Biochemist: The target is thiamine biosynthesis protein ThiS from Burkholderiales.

Target sequence: MSTHIQIFLDDQALSLPAPLSLADLLQAHQRAPESVATALNGMFVAREARAQTQLAHGDAVLLFKAIVGG

Starting minibinder: SRRRMRELIMLIRFLLNMVEKEGGVTRKTVLETGRQYARKMFGARAAIELMEIVRELLKDVPFGDSEKAAEEIREALEELEELDEEEEEED

Predicted structure:
Amino acid sequence: MSTHIQIFLDDQALSLPAPLSLADLLQAHQRAPESVATALNGMFVAREARAQTQLAHGDAVLLFKAIVGG
Amino acid sequence: SRRRMRELIMLIRFLLNMVEKEGGVTRKTVLETGRQYARKMFGARAAIELMEIVRELLKDVPFGDSEKAAEEIREALEELEELDEEEEEED
């Protein structure tokens, strides 16, 4: 069961079972979706796109404290 | 072609996308998120240098009006991209 991918969450290397979306990663790390902004390989990923954004081996995810207007 | 210029372009593109898609972000939030991005992507020294430039580039951006702010940030990005292309041609 059993394919694992290695990704980087900020400065931590993690080995996690695939398939894995960005939304799954945030849920597994107990991050409220509204509390963070995210980048995948240097590119902004909107909250609404996270569930459709699949992570691959070697991906780098950055988290930032986000303040949502409105 | 300078590595710092390309890092600045990446940083400004990230901030533009954030302003466009999150809406209603304050100047303080944009600058703090930019600092976090630059530090994590390029390291602390680069973050210091890049954020001095970003603060100056965005100092007159009207973050209270998200559409106008996005337009002004996009114009700055386009100018940076043109400068980067010119340096490539000179090399």

Every structure and outcome here comes from computational prediction, with nothing measured.

What happens when the binder changes M to L at position 18 and T to E at position 29?

Structural biologist: That variant ranks better and becomes the running best. In helix 1, L18 keeps methionine's contact with the target's F44 and also reaches I67. In helix 2, E29 still lies against I67 and adds a hydrogen bond to the backbone of V68. Either change could be responsible.

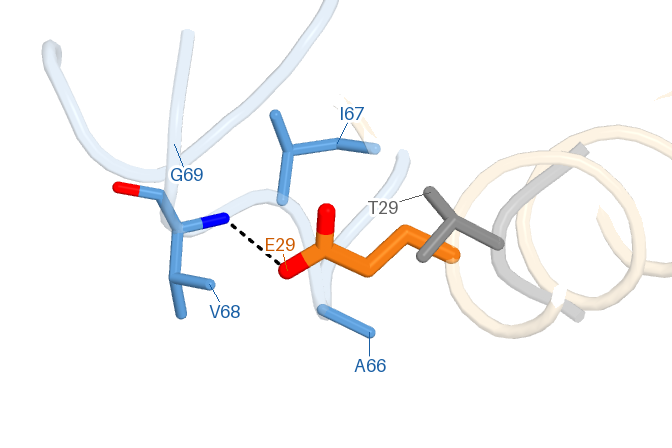
T to E at binder position 29, with the old side chain gray, the new one orange and target residues A66 to G69 blue. These views use one predicted model apiece and draw its polar contacts as dashes; the discussion ignores those that don't recur across predictions.

Biochemist: And K to F at position 40?

Structural biologist: It ranks far worse, with no reliable binding pose predicted. K40, in helix 2, forms a salt bridge with the target's D10, rests on L62 and hydrogen-bonds to the L63 backbone. Phenylalanine can supply neither polar interaction, which probably explains the result.

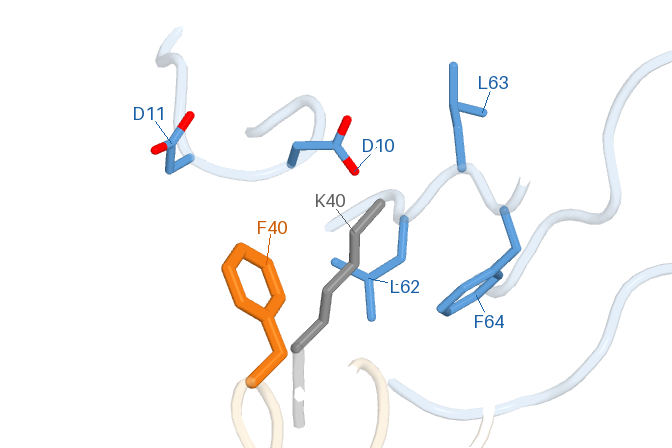
K to F at position 40, with target D10, D11 and L62 to F64.

Biochemist: What about E to I at position 29 with T to L at position 33?

Structural biologist: The pair underperforms in silico. L33, in helix 2, keeps the target's F64 and adds A37, but I29 only grazes I67 and cannot hydrogen-bond to V68. The binder's E22 also loses a salt bridge to target R47, and Y37 its hydrogen bond to target G42. The added packing apparently fails to compensate.

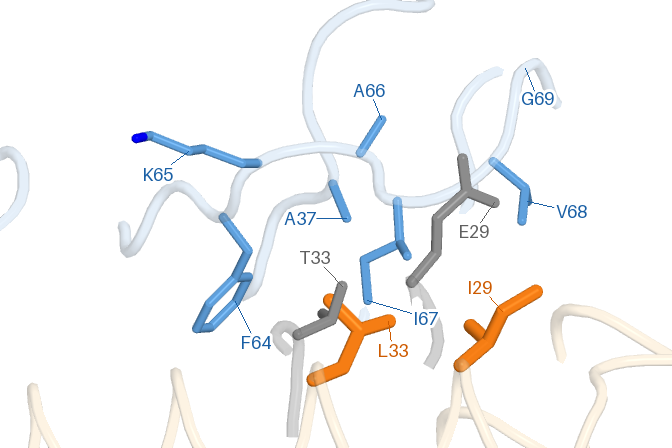
E to I at position 29 and T to L at 33, with target A37 and F64 to G69.

Biochemist: E to I at position 32?

Structural biologist: This ranks far worse, and the prediction cannot place the binder confidently. E32, in helix 2, has no consistent contact with the target, so the contacts don't explain it.

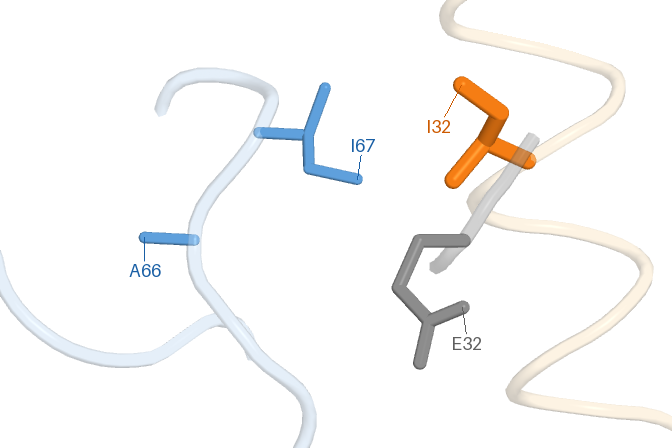
E to I at position 32, with target A66 and I67.

Biochemist: How does E to M at position 22 fare?

Structural biologist: It underperforms the running best. E22, in helix 1, lies against the target's F44 and pairs with R47. Methionine keeps F44 and reaches I67, G69 and G70, but gives up the salt bridge, while the binder's T33 loses target F64. The charge pair seems worth more than the extra nonpolar contact.

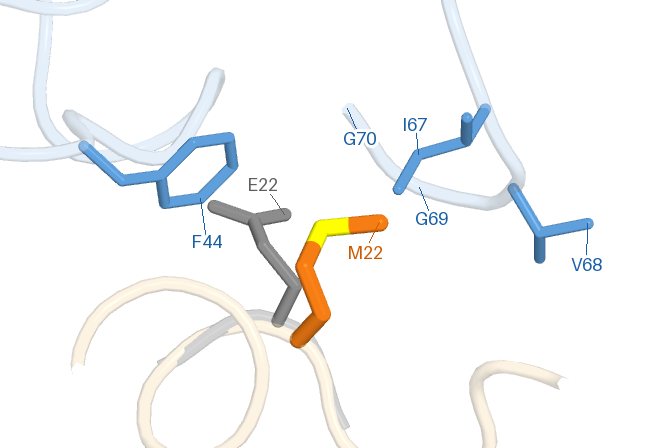
E to M at position 22, with the old binder overlaid on the new pose and target F44 and I67 to G70.

Biochemist: And E to F at position 22?

Structural biologist: That ranks far worse, and no dependable pose emerges. Phenylalanine also removes the charge that pairs with the target's R47, and its rigid ring may be harder to accommodate than flexible methionine.

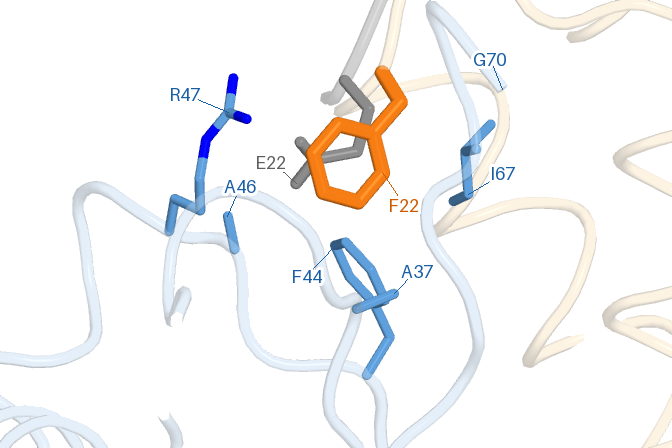
E to F at position 22, with target residues including F44, A46 and R47.

Biochemist: Suppose we combine E to D at position 29 with T to L at position 33?

Structural biologist: The variant ranks worse. D29 still touches the target's I67, but the shorter acid misses the V68 hydrogen bond. L33 spreads across A37, F64 and I67. Both leucine variants also lose that hydrogen bond, so leucine's own effect is unclear.

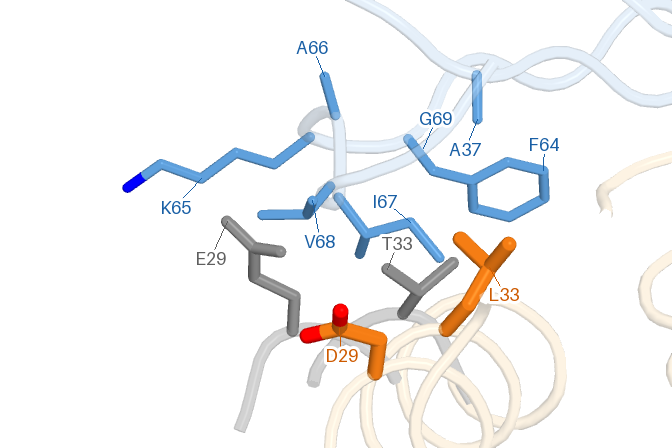
E to D at position 29 and T to L at 33, with target A37 and F64 to G69.

Biochemist: What does T to V at position 33 do?

Structural biologist: It outperforms in silico and joins L18 and E29 in the running best. Valine sits against the target's F64, as threonine does. It has nearly the same shape, with a methyl replacing the hydroxyl, which probably suits the aromatic ring better. The binder's F14 also gains contact with target T38, and K40 with F64.

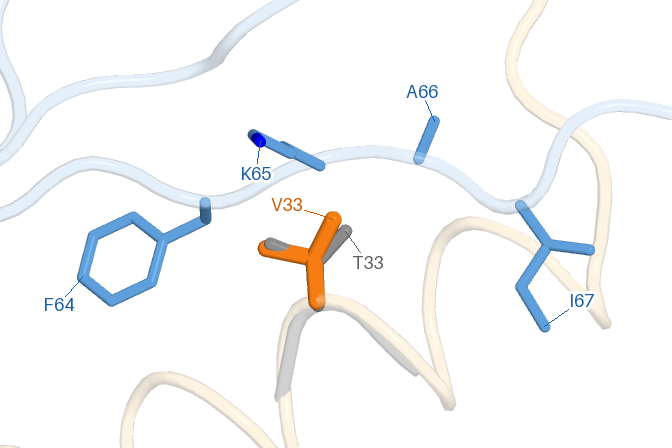
T to V at position 33, with target F64 to I67.

Biochemist: E to Q at position 22, together with E to D at position 32?

Structural biologist: Together they rank far worse. Q22 keeps the target's F44 but loses both the salt bridge to R47 and a hydrogen bond to its backbone. Position 32 merely trades a glancing touch on K65 for one on I67. The lost charge is a plausible cause, but position 32 has already proved sensitive.

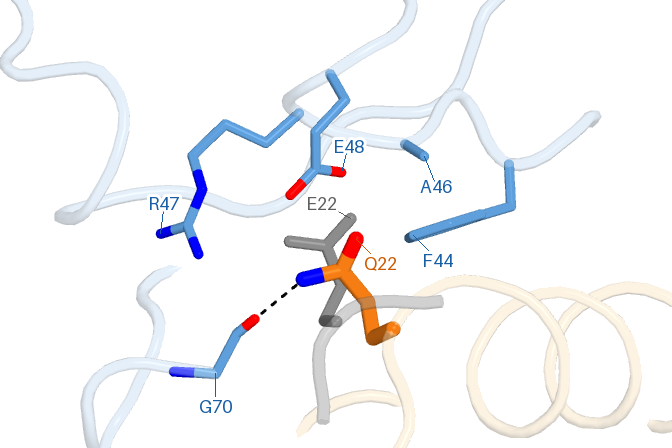
E to Q at position 22, with target residues including F44, R47 and E48.

Biochemist: And E to D at position 22?

Structural biologist: It ranks better, so D22 enters the running best. Aspartate keeps glutamate's contacts with the target's F44 and R47, including the salt bridge, and adds a hydrogen bond from its own backbone to R47. It also avoids glutamate's close approach to the target's negative E48. The shorter acid seems to keep the attraction while easing the repulsion.

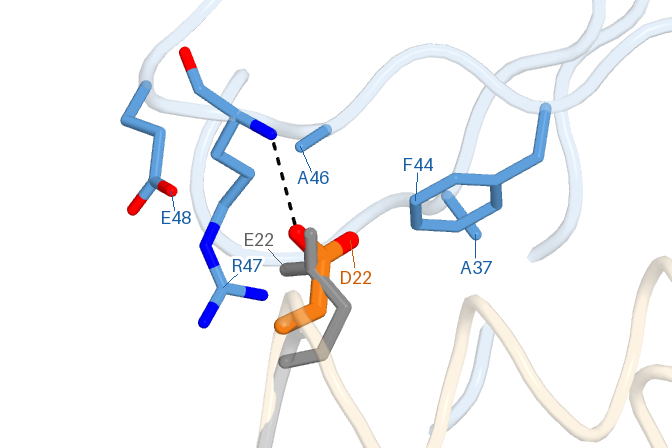
E to D at position 22, with target residues including F44, R47 and E48.

Biochemist: What about N to M at position 17?

Structural biologist: It ranks about level and is not kept. Both side chains lie against the target's F44 from helix 1, so the more hydrophobic one finds no new partner.

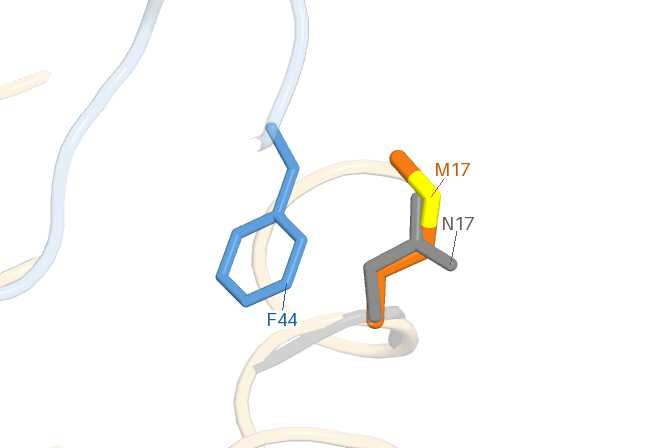
N to M at position 17, with target F44.

Biochemist: A to R at position 76?

Structural biologist: The ranking is essentially unchanged, and alanine stays. This position is in helix 4, where neither residue makes lasting contact with the target.

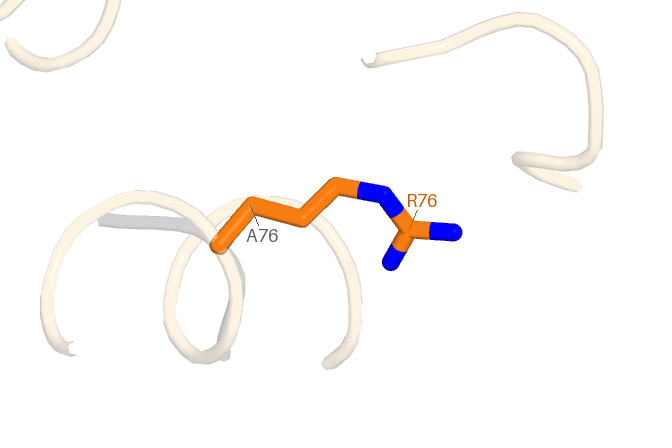
A to R at position 76, with no target residue near enough to draw.

Biochemist: How about N to V at position 17 plus K to M at position 40?

Structural biologist: That underperforms by a wide margin, leaving no trustworthy pose. Methionine resembles lysine's hydrocarbon stem but lacks the amine for the target's D10 and L63 backbone, echoing the phenylalanine result. Valine, replacing a contact with target F44, may contribute too.

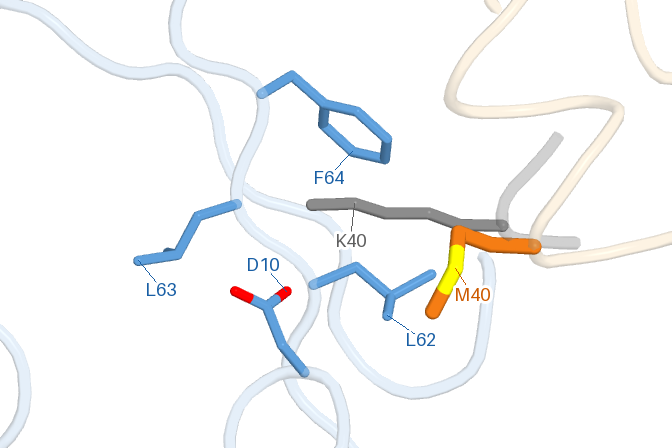
K to M at position 40, with target D10 and L62 to F64.

Biochemist: E to S at position 72 and E to G at position 89?

Structural biologist: They rank much like the running best and are not adopted. Both sit in helix 4, and neither position engages the target before or after.

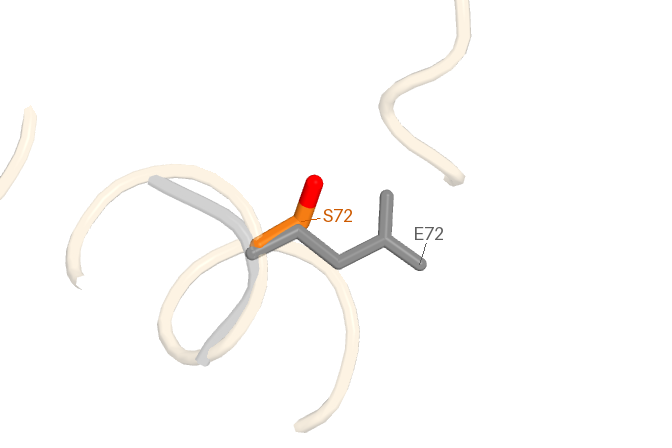
E to S at position 72, with no target residue within drawing range.

Biochemist: What happens with V to W at position 33?

Structural biologist: It ranks far worse, and the predicted pose becomes unreliable. V33 fits against the target's F64 and A66, where tryptophan is probably too bulky.

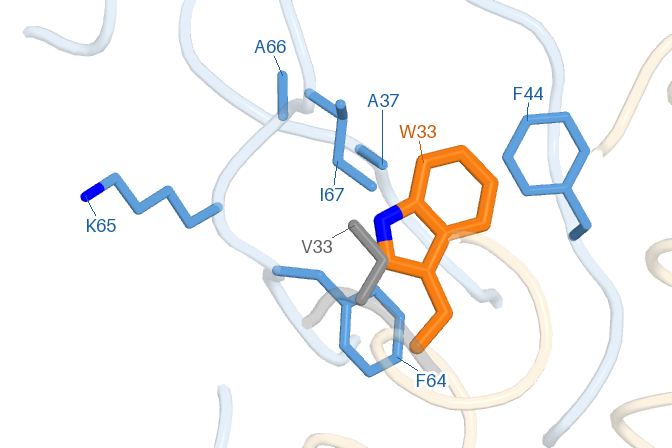
V to W at position 33, with target residues including F44, F64 and A66.

Biochemist: And D to W at position 22?

Structural biologist: Tryptophan underperforms in silico. It keeps touching the target's F44 and R47 and extends to S35, V36, A37 and A66, but the salt bridge and hydrogen bonds to R47 disappear. Broader contact again seems a poor trade for them. Since this large ring finds a pose, size alone cannot explain phenylalanine's result here.

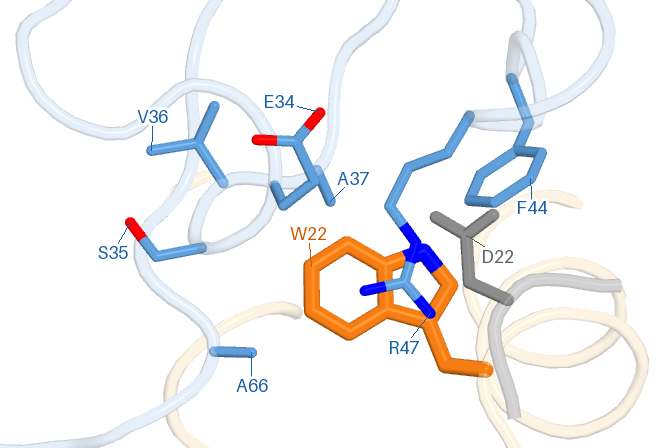
D to W at position 22, with target residues including E34 to A37, F44 and R47.

Biochemist: K to V at position 21 with E to K at position 29?

Structural biologist: The combination ranks far worse. In helix 1, K21 spans the target's F44 and A46, whereas valine reaches only F44. E29 now rests on A66, but lysine reverses the charge and only brushes A66 and I67. The binder's D22 also loses F44 and its backbone's hydrogen bond to R47. Either change might unsettle the fit.

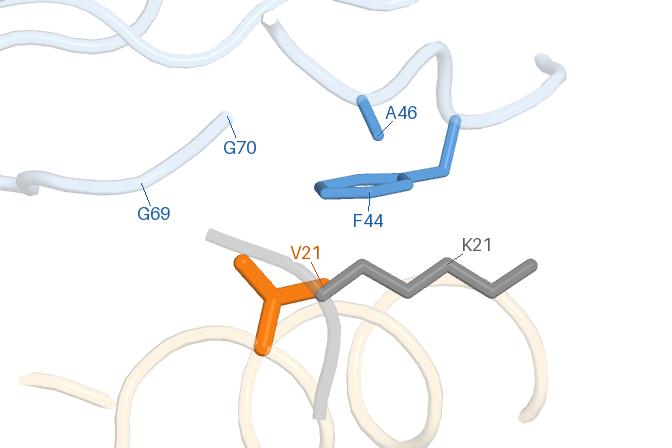
K to V at position 21, with target F44, A46, G69 and G70.

Biochemist: And N to V at position 17 with Y to M at position 37?

Structural biologist: This ranks far worse, without a confident placement. The binder's Y37, in helix 2, lies against the target's F64 and hydrogen-bonds to the G42 backbone, and methionine has neither the ring nor the hydroxyl. However, both variants containing V17 lose their pose, and valine is less suited to helices than methionine, so the cause is unresolved.

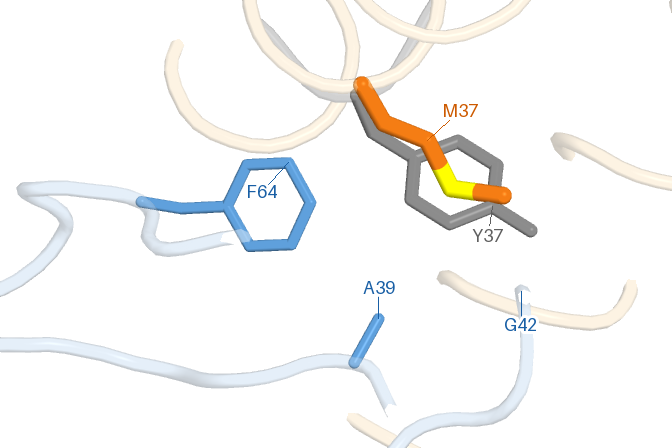
Y to M at position 37, with target A39, G42 and F64.

Biochemist: Which design comes out best overall?

Structural biologist: The one carrying M to L at position 18, E to D at 22, T to E at 29 and T to V at 33. It ranks far better than the start, with a confidently predicted interface.

Its sequence: SRRRMRELIMLIRFLLNLVEKDGGVTRKEVLEVGRQYARKMFGARAAIELMEIVRELLKDVPFGDSEKAAEEIREALEELEELDEEEEEED

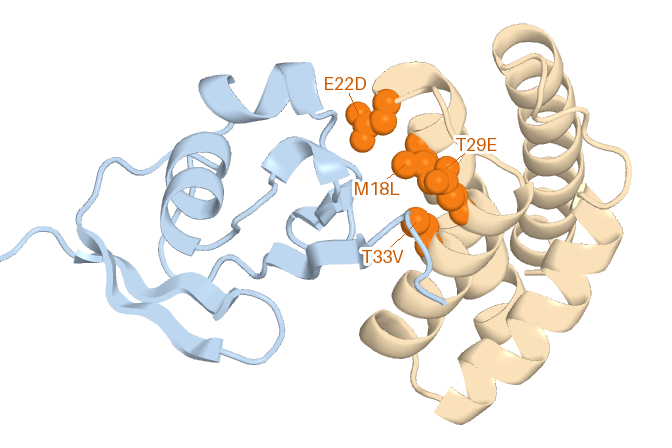
The final complex, with the target pale blue, the binder pale orange and side chains that differ from the start as orange spheres.

Biochemist: So what does this target want from a binder?

Structural biologist: The predictions favor covering two target phenylalanines and placing polar partners around them. The binder's F14, N17, L18, K21 and D22 gather around F44, while F14, V33, Q36, Y37 and K40 meet F64, and M41 rests on G42 and L62. Position 33 does best with small, nonpolar valine.

They also favor a short acid at position 22, pairing with the target's R47 while clearing E48, and lysine at 40 for target D10 and the L63 backbone. Glutamate is worth keeping at 32, for unclear reasons. L18, K21, E29 and Y37 look worth keeping too, though each is changed only in pairs.

The predictions argue against trading the salt bridges for hydrophobic contact, crowding position 33 and, less certainly, valine at 17. The changes tried in helix 4 make no appreciable difference.